# Side-chain substitutions in a nanobody against the glycine cleavage T-protein

Target, the glycine cleavage T-protein (aminomethyl transferase) from Coxiellaceae: MLDYLIVFMPIYTIPLKHFTVIAINGANATTFLQGQLTCDVHKITETHGSLGACCDPKGRIIANFYIFRQKENYYFLLPKSMISFTLNHLKKYAVFSKVKLAVIDDFTTTIKPPVEIEIREIKENTWRALNIEVGLAWIYPQTTMSLIPQMINLQIWGALSFTKGCYIGQEIIARTHYLGKLKRHLYRADVISQSLPTPGDKLKNQKKQDVGMIIEVALKKNKEYKLLAVILDDGINKNVFLNQVLLKNVTAIPTKVEN

Starting binder, a nanobody (VHH) of 116 residues: EVQLVESGGGLVQAGGSLGLSCSASGLTVPALYMGWYRQAPGKQREFVARITVLRDANYADTVKGRFTISRDNAKNTVYLQMNSLKPEDTAVYYCSSEMVFGQIYWGQGTLVTVSS

Folding the sequences together gives this model.
């Protein structure tokens, strides 16, 4: 007899105070979201959600989120700071599709996400450090509309469908996947800085030319920070600076499996 | 294709020590958790130890204080140092890599036998 393994689902913890939920409801919600999002919404069930993003027509990420379904509703779980950007983008199309959008203020008592995630109070810095180590990026107001999905590796998180029908921004995203060569990728780095680095901060080379942008920051100790950043690949063979301070331990996050 | 390969199993006398290691190949990103489970003959597979990508460790009560888990994120490798071994620790030890959002990979296991 095949032994039944107790499969412990790895649980990704979402910080309660930094996140919110947008509910999407309506008879056409699935069809609407298939046209708006990068992921395949048909694969979302009550027991399994998905990462996904919405993009502008040029394929630039407006917001990314975890998406799940409960009964007739879809829910976006995303940073609170991204509410207006996400709603303003989706509202343009929601009226014609008879889809309602609502922010859920006290969502911990009204919704139950799939068991693969939990939402609770945790230190935000711990959550940011975990994201940097696994290479999972979130979009903030300072980084919205600045990046295409492959620059932050959304393809490795199951957030991009290359087999579903049309969605906004698909042309650029598909071209990058099948034909294009991406010159900017996700890296980890360290920095000792007197001021707090923040998402959106520009990275420069010795000639003060822009070569990258900070995506995520976590405090290690004292004035030492871990970073997730999108950096021009040709720039990593040279010194990379944040506010004239040299980055250390600049390391690529792989975009595919190495054998 | 993701593959996990355990090593370090063998026969050891009670009170002895043994170190296990497990290398994961084929991972695109570091696993959220890497861990060790064990299965003794006639019993269900049980949790032994687990370590996060930030190196926070958790242990089963039956091994706490005797076993130490560690990991090397750059090598996608997890280790289990087993001290003060008892005959009850005899089992096949399985390595796991547990990815953000649901993928769990298992090794084929390595036998640890603790004799009286």
């Amino acid at each position: 007899m095949l032994d039944y393994l107790i499969v412990f689902m790895p649980i990704y913890t979402i910080p309660l105070k930094h996140f919110t939920v947008i509910a999407i409801n309506g008879a056409n919600a699935t069809t609407f979201l298939q046209g708006q999002l990068t992921c395949d919404v048909h694969k979302i069930t009550e027991t399994h959600g998905s990462l996904g993003a919405c993009c502008d027509p040029k394929g630039r990420i407006i917001a990314n989120f975890y998406i799940f379904r409960q009964k007739e509703n879809y829910y976006f779980l995303l940073p609170k700071s991204m509410i207006s950007f996400t709603l303003n983008h989706l509202k343009k199309y929601a009226v014609f599709s008879k889809v309602k959008l609502a922010v859920i203020d006290d969502f911990t008592t009204t919704i139950k996400p799939p068991v693969e995630i939990e939402i609770r109070e945790i230190k935000e810095n711990t959550w940011r450090a975990l994201n940097i180590e696994v290479g999972l990026a979130w979009i903030y107001p300072q980084t919205t509309m600045s990046l295409i999905p492959q620059m932050i590796n959304l393809q490795i998180w199951g957030a991009l469908s290359f087999t579903k029908g049309c969605y906004i921004g698909q042309e650029i995203i598909a071209r990058t996947h099948y034909l294009g060569k991406l010159k900017r990728h996700l890296y980890r780095a360290d920095v000792i800085s007197q001021s707090l680095p923040t998402p959106g901060d520009k990275l420069k080379n010795q000639k003060k030319q822009d070569v990258g942008m900070i995506i995520e920051v976590a405090l290690k100790k004292n004035k030492e920070y871990k970073l997730l950043a999108v950096i021009l690949d040709d720039g990593i063979n040279k010194n990379v600076f944040l506010n004239q301070v040299l980055l250390k331990n600049v390391t690529a996050i792989p975009t595919k499996v190495e054998n | 294709e993701v593959q996990l390969v355990e090593s370090g199993g063998g026969l050891v006398q009670a009170g002895g020590s043994l170190g296990l290691s497990c290398s994961a190949s084929g991972l695109t990103v570091p696993a959220l958790y890497m861990g060790w489970y064990r299965q003794a003959p006639g019993k269900q597979r049980e949790f032994v130890a687990r370590i996060t990508v930030l190196r926070d460790a958790n242990y089963a009560d039956t091994v706490k204080g005797r076993f130490t888990i560690s990991r090397d994120n750059a090598k996608n490798t997890v280790y289990l140092q087993m001290n003060s071994l008892k005959p009850e620790d005899t089992a096949v030890y399985y390595c796991s890599s547990e990815m953000v959002f649901g993928q769990i990979y298992w090794g084929q296991g390595t036998l640890v036998t603790v004799s009286s």

In the starting model, the binder's three recognition loops meet a largely nonpolar site. From CDR1, Val29 rests on target Trp157, Leu32 on target Leu130 and Tyr33 on target Pro10. From CDR2, Val53 and Leu54 together cover a helical patch of target Ala129, Leu130, Glu133 and Val134. From CDR3, Glu98 and Ile104 lie against target Pro10, Val100 meets target Tyr12, Val134 and Trp157, and Phe101 reaches target Tyr12, Leu51, Tyr66, Glu116 and Ile117.

All structures and binding outcomes here are computed, not measured. Residues are numbered sequentially along each chain, without an antibody numbering scheme. Each variant is built on the best design so far, called the current lead.

## Glu98 to Thr

Changing Glu98 to Thr in the binder produces tighter predicted binding than the starting design, and this variant becomes the current lead. Glutamate lies against target Pro10, whereas threonine only grazes target Glu116 and Ile117. The binder shifts, and its Tyr33 leaves Pro10.

In the new position, binder Phe101 is surrounded by target Leu51, Tyr66, Leu77, Val115, Trp127, Leu136 and Trp138. The benefit may therefore be indirect: a short, uncharged residue at 98 could let CDR3 settle into this hydrophobic pocket.

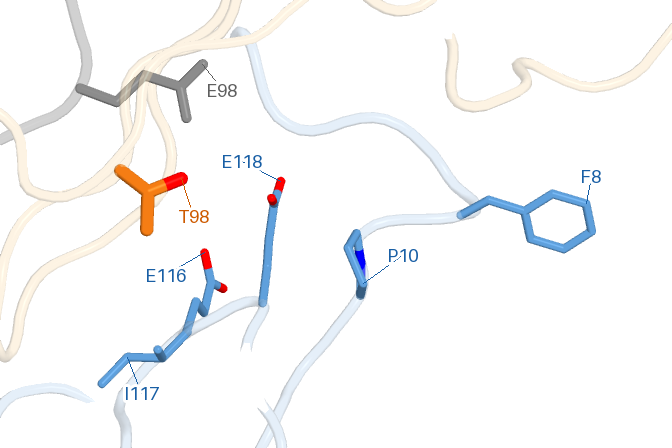
Binder Glu98 to Thr near target Pro10, Glu116 and Ile117, with the old side chain in gray, the new one in orange and target residues in blue. Here and below, any dashes link polar atoms that lie close in one sampled model; the text follows the consensus of the predictions, so the two can differ.

## Val29 to Trp

The Val29 to Trp variant is compared with the current lead, and its predicted binding is judged far worse. Valine in CDR1 sits against target Trp157, but with tryptophan the model finds no reliable placement for the binder. The large indole probably needs more room than this contact offers.

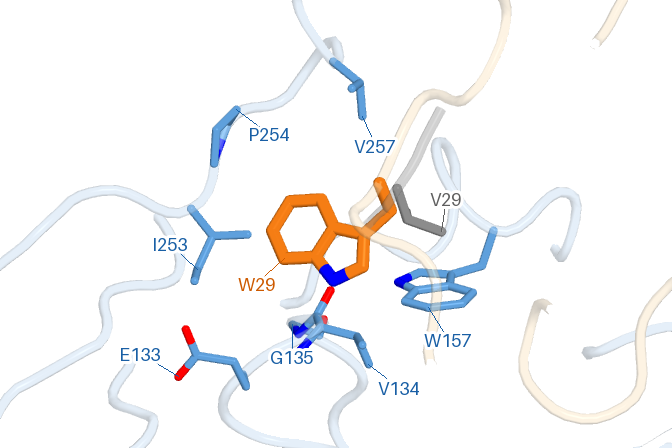
Binder Val29 to Trp, laid onto the earlier design's pose, with target Val134, Trp157 and Pro254.

## Phe101 to Tyr

Phe101 to Tyr sharply lowers the binder's predicted affinity. The CDR3 ring keeps target Leu51 and Tyr66 but loses the rest of its pocket, meeting target Glu116 and Ile117 as the binder shifts. New contacts from binder Thr28 to target Lys256 and from binder Arg45 to target Leu2 do not compensate. A hydroxyl is costly to bury without a hydrogen-bond partner, which may explain why tyrosine fails to reproduce phenylalanine's fit.

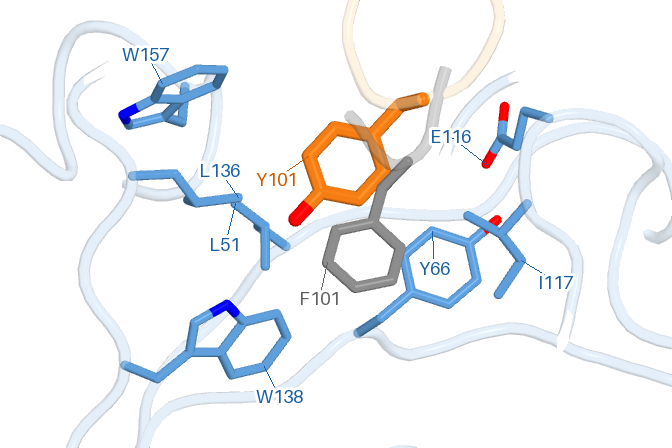
Binder Phe101 to Tyr, with target Leu51, Tyr66, Glu116 and Ile117.

## Leu54 to Phe

Leu54 to Phe in CDR2 produces much looser computed binding than the current lead. Leucine lies along target Ala129, Leu130 and Glu133, while the variant cannot be docked with confidence. A broad, rigid ring may follow this helical surface less well than a smaller aliphatic side chain.

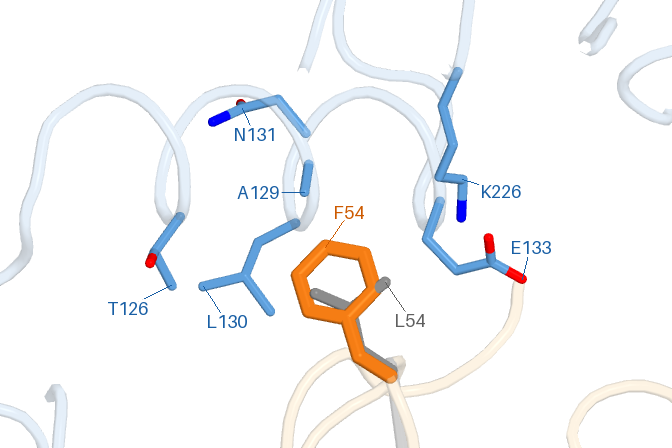
Binder Leu54 to Phe, laid onto the earlier design's pose, with target Ala129, Leu130 and Glu133.

## Phe101 to Leu

The Phe101 to Leu variant, set against the current lead, is judged far worse in predicted binding. Phenylalanine fills a pocket that includes target Tyr66, Trp127 and Trp138, and with leucine no dependable binding arrangement emerges. Hydrophobicity alone appears insufficient, and the ring's size and flat shape probably matter too.

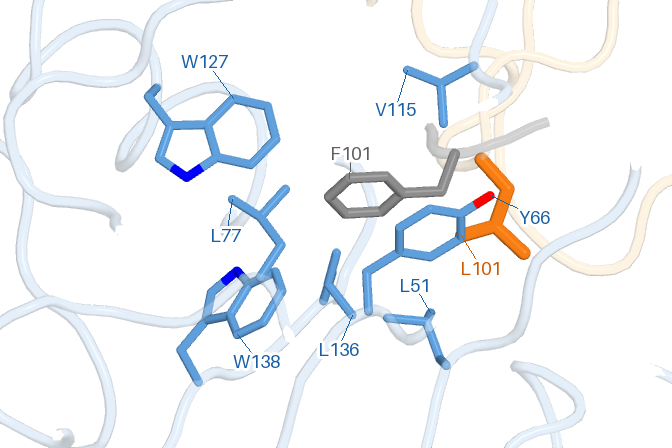
Binder Phe101 to Leu, laid onto the earlier design's pose, with target Leu51, Tyr66, Trp127 and Trp138.

## Ala31 to Asn

Ala31 to Asn greatly reduces the binder's expected affinity. The CDR1 alanine only brushes target Val134, yet the variant has no convincing modelled complex. So slight a contact does not explain the loss, although a larger, polar residue might disturb the loop's shape.

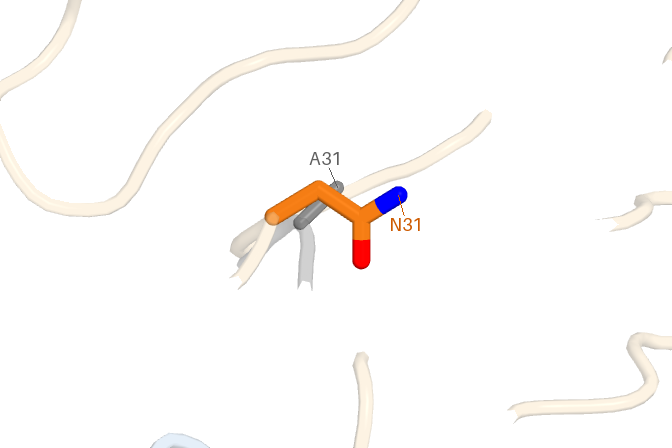
Binder Ala31 to Asn, laid onto the earlier design's pose, with no target residue close enough to be drawn.

## Met99 to His

Met99 to His in CDR3 produces looser predicted binding than the current lead. Neither residue holds a consistent contact with the target, so the interface offers no direct explanation. Methionine may help support the loop that presents binder Val100 and Phe101.

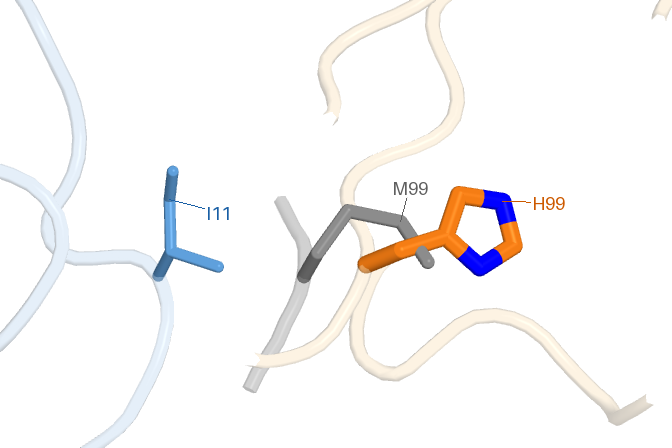
Binder Met99 to His, with target Ile11.

## Leu54 to Ile

The Leu54 to Ile variant is judged about equivalent to the current lead in computed binding. Isoleucine covers the same target residues, Ala129, Leu130 and Glu133. As the pose shifts, binder Tyr33 regains target Pro10 and binder Leu32 loses target Leu130. The helical patch seems to accept either branching pattern in an aliphatic side chain of this size. With no clear gain, the lead keeps leucine.

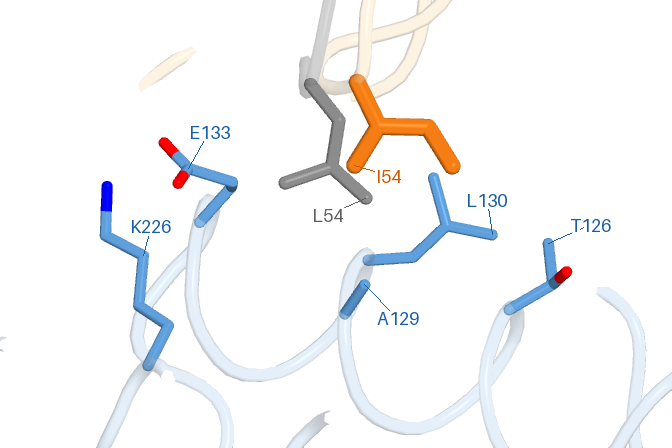
Binder Leu54 to Ile, with target Ala129, Leu130 and Glu133.

## Val53 to Leu

Val53 to Leu lowers the binder's predicted affinity by a wide margin. Valine in CDR2 fits against target Leu130, Glu133 and Val134, whereas leucine leaves the binder's placement uncertain. Leucine is longer and branches farther from the backbone, so the result suggests a close fit with little spare room.

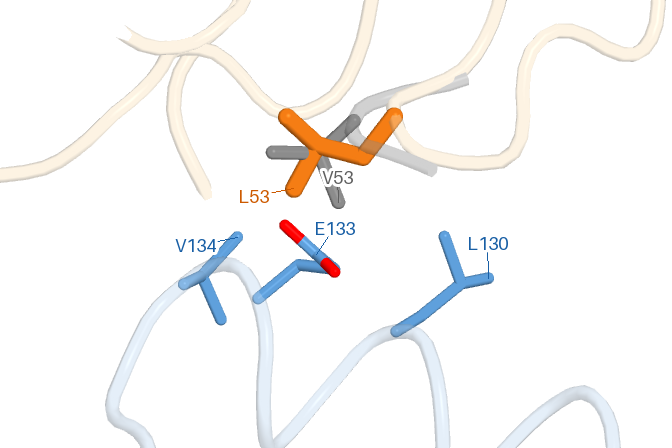
Binder Val53 to Leu, with target Leu130, Glu133 and Val134.

## Phe101 to Pro

Phe101 to Pro in the binder produces looser modelled binding than the current lead. Proline keeps target Tyr66 and picks up target Tyr12 and Ile117, but gives up the rest of the pocket. In the shifted complex, binder Thr28 gains target Ile156, Pro254 and Thr255, while binder Val53 loses target Leu130.

Tyrosine, leucine and proline all fail to reproduce phenylalanine's packing, which is the likely common cause of their losses. The contacts do not establish why proline costs the least.

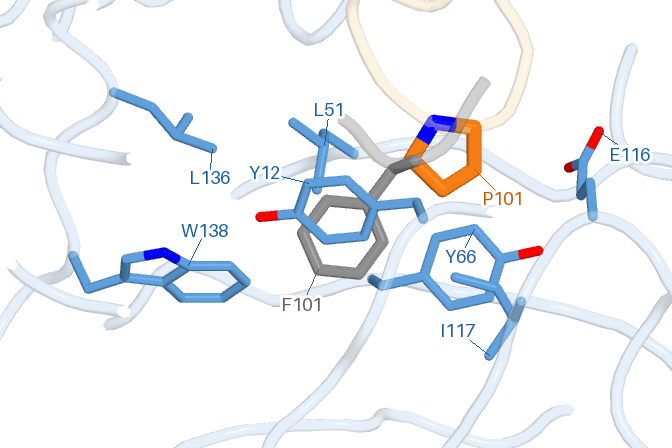
Binder Phe101 to Pro, with target Tyr12, Tyr66 and Ile117.

## Tyr33 to Ile

The Tyr33 to Ile variant is compared with the current lead, and its predicted binding is far worse. The CDR1 tyrosine rests on target Ile119, whereas isoleucine meets target Leu130 with the binder in a different pose altogether. The aromatic side chain may help set the binder's orientation, a role that a new nonpolar contact elsewhere would not replace.

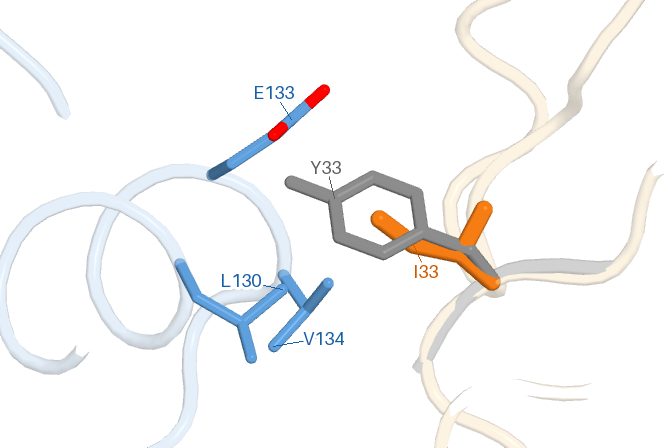
Binder Tyr33 to Ile, with the old binder laid onto the new pose, near target Leu130, Glu133 and Val134.

## Gly26 to His

Gly26 to His leaves the binder's predicted affinity about unchanged. Glycine has no lasting target contact, and histidine only skims Glu258 and Asn259 at the target's C-terminus. Binder Thr28 gains target Val257, while binder Val53 loses target Leu130. Glancing contact with a chain end probably adds little, and the substitution is not kept.

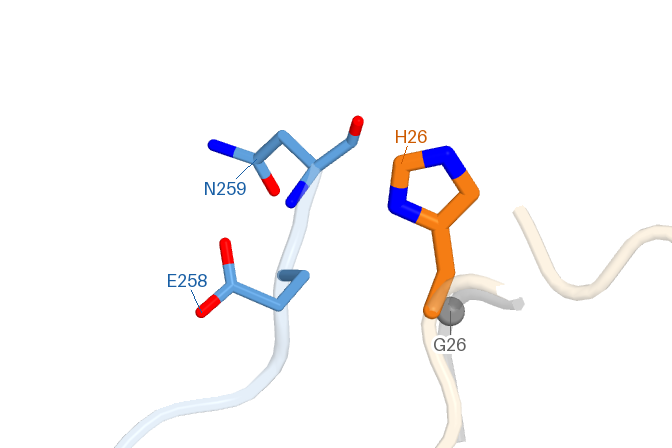
Binder Gly26 to His, with the old binder laid onto the new pose, near target Glu258 and Asn259.

## Leu27 to Val

Leu27 to Val in CDR1 produces computed binding roughly equivalent to that of the current lead. Leucine makes no persistent target contact, and valine lightly meets target Val257 and Glu258. A shift brings binder Thr28, Tyr33 and Tyr37 against target Val257, Pro10 and Met9, respectively. Added contacts need not mean a better design, and the lead retains Leu27.

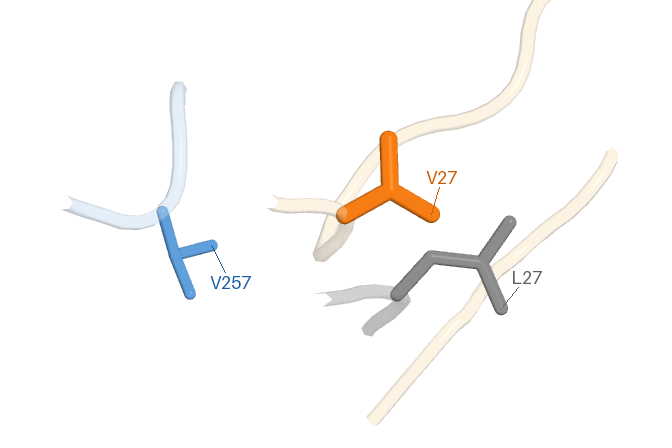
Binder Leu27 to Val, with target Val257.

## Val29 to Phe

The Val29 to Phe variant is judged worse than the current lead in predicted binding. The ring keeps target Trp157 and adds target Ile156, but the binder moves. Its Thr28 and Tyr37 gain target Thr255 and Met9, respectively, while its Leu32 comes away from target Leu130. Together with the larger loss for tryptophan, this suggests that bulk at 29 disturbs the seating of CDR1.

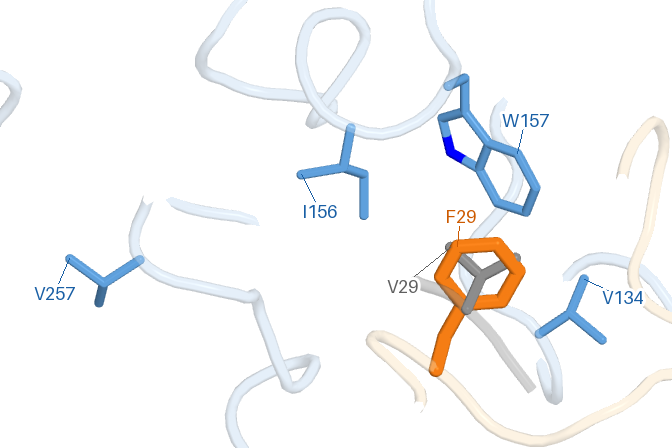
Binder Val29 to Phe, with target Val134, Ile156 and Trp157.

## Ile104 to Thr

Ile104 to Thr raises the binder's predicted affinity, and the variant becomes the current lead. The CDR3 isoleucine lies against target Glu116 and makes a backbone hydrogen bond to it. Threonine preserves the packing and also forms a hydrogen bond, apparently now through its side chain. A small hydroxyl-bearing residue plausibly suits the neighboring carboxylate better than a purely hydrocarbon one.

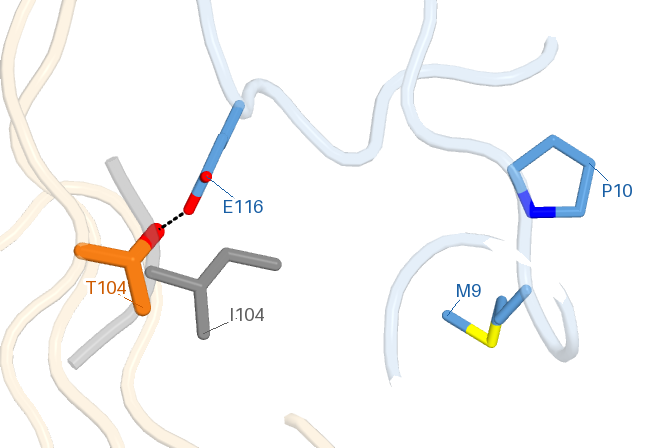
Binder Ile104 to Thr, with target Met9, Pro10 and Glu116.

## The resulting design

The best design overall carries Glu98 to Thr and Ile104 to Thr. Its predicted binding is far better than that of the starting nanobody, although confidence in the modelled interface is only moderate.

Final sequence: EVQLVESGGGLVQAGGSLGLSCSASGLTVPALYMGWYRQAPGKQREFVARITVLRDANYADTVKGRFTISRDNAKNTVYLQMNSLKPEDTAVYYCSSTMVFGQTYWGQGTLVTVSS

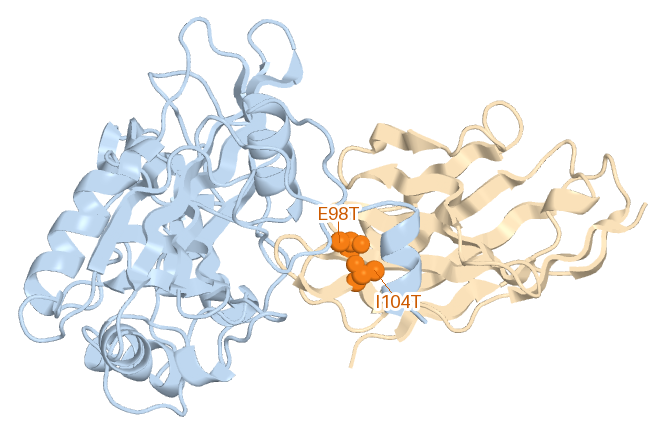
The whole final complex, with the target in pale blue, the binder in pale orange and the side chains that differ from the start as orange spheres.

## What this target wants from a binder

The predictions favor a hydrophobic center built around binder Phe101, which in the final model sits among target Leu51, Tyr66, Leu77, Trp127, Leu136 and Trp138. Binder Val100 extends this packing across target Trp127, Leu136 and Trp157, although its contribution is untested.

Against the target's helices, the models prefer modest aliphatic side chains. Binder Val29 suits target Ile156 and Trp157, and binder Val53 suits target Leu130, Glu133 and Val134. Leucine and isoleucine serve about equally at binder position 54.

Around this center, the predictions favor threonine at binder positions 98 and 104, the first probably for loop placement and the second for its hydrogen bond to target Glu116. The final model also has a salt bridge from binder Arg50 to target Glu118 and a hydrogen bond from binder Gln103 to target His48, neither probed by substitution.

The changes tried at binder positions 26 and 27 bring no predicted benefit. The models argue against aromatic bulk at 29 or 54, leucine at 53, asparagine at 31, isoleucine at 33 and histidine at 99, and against every tested replacement of Phe101.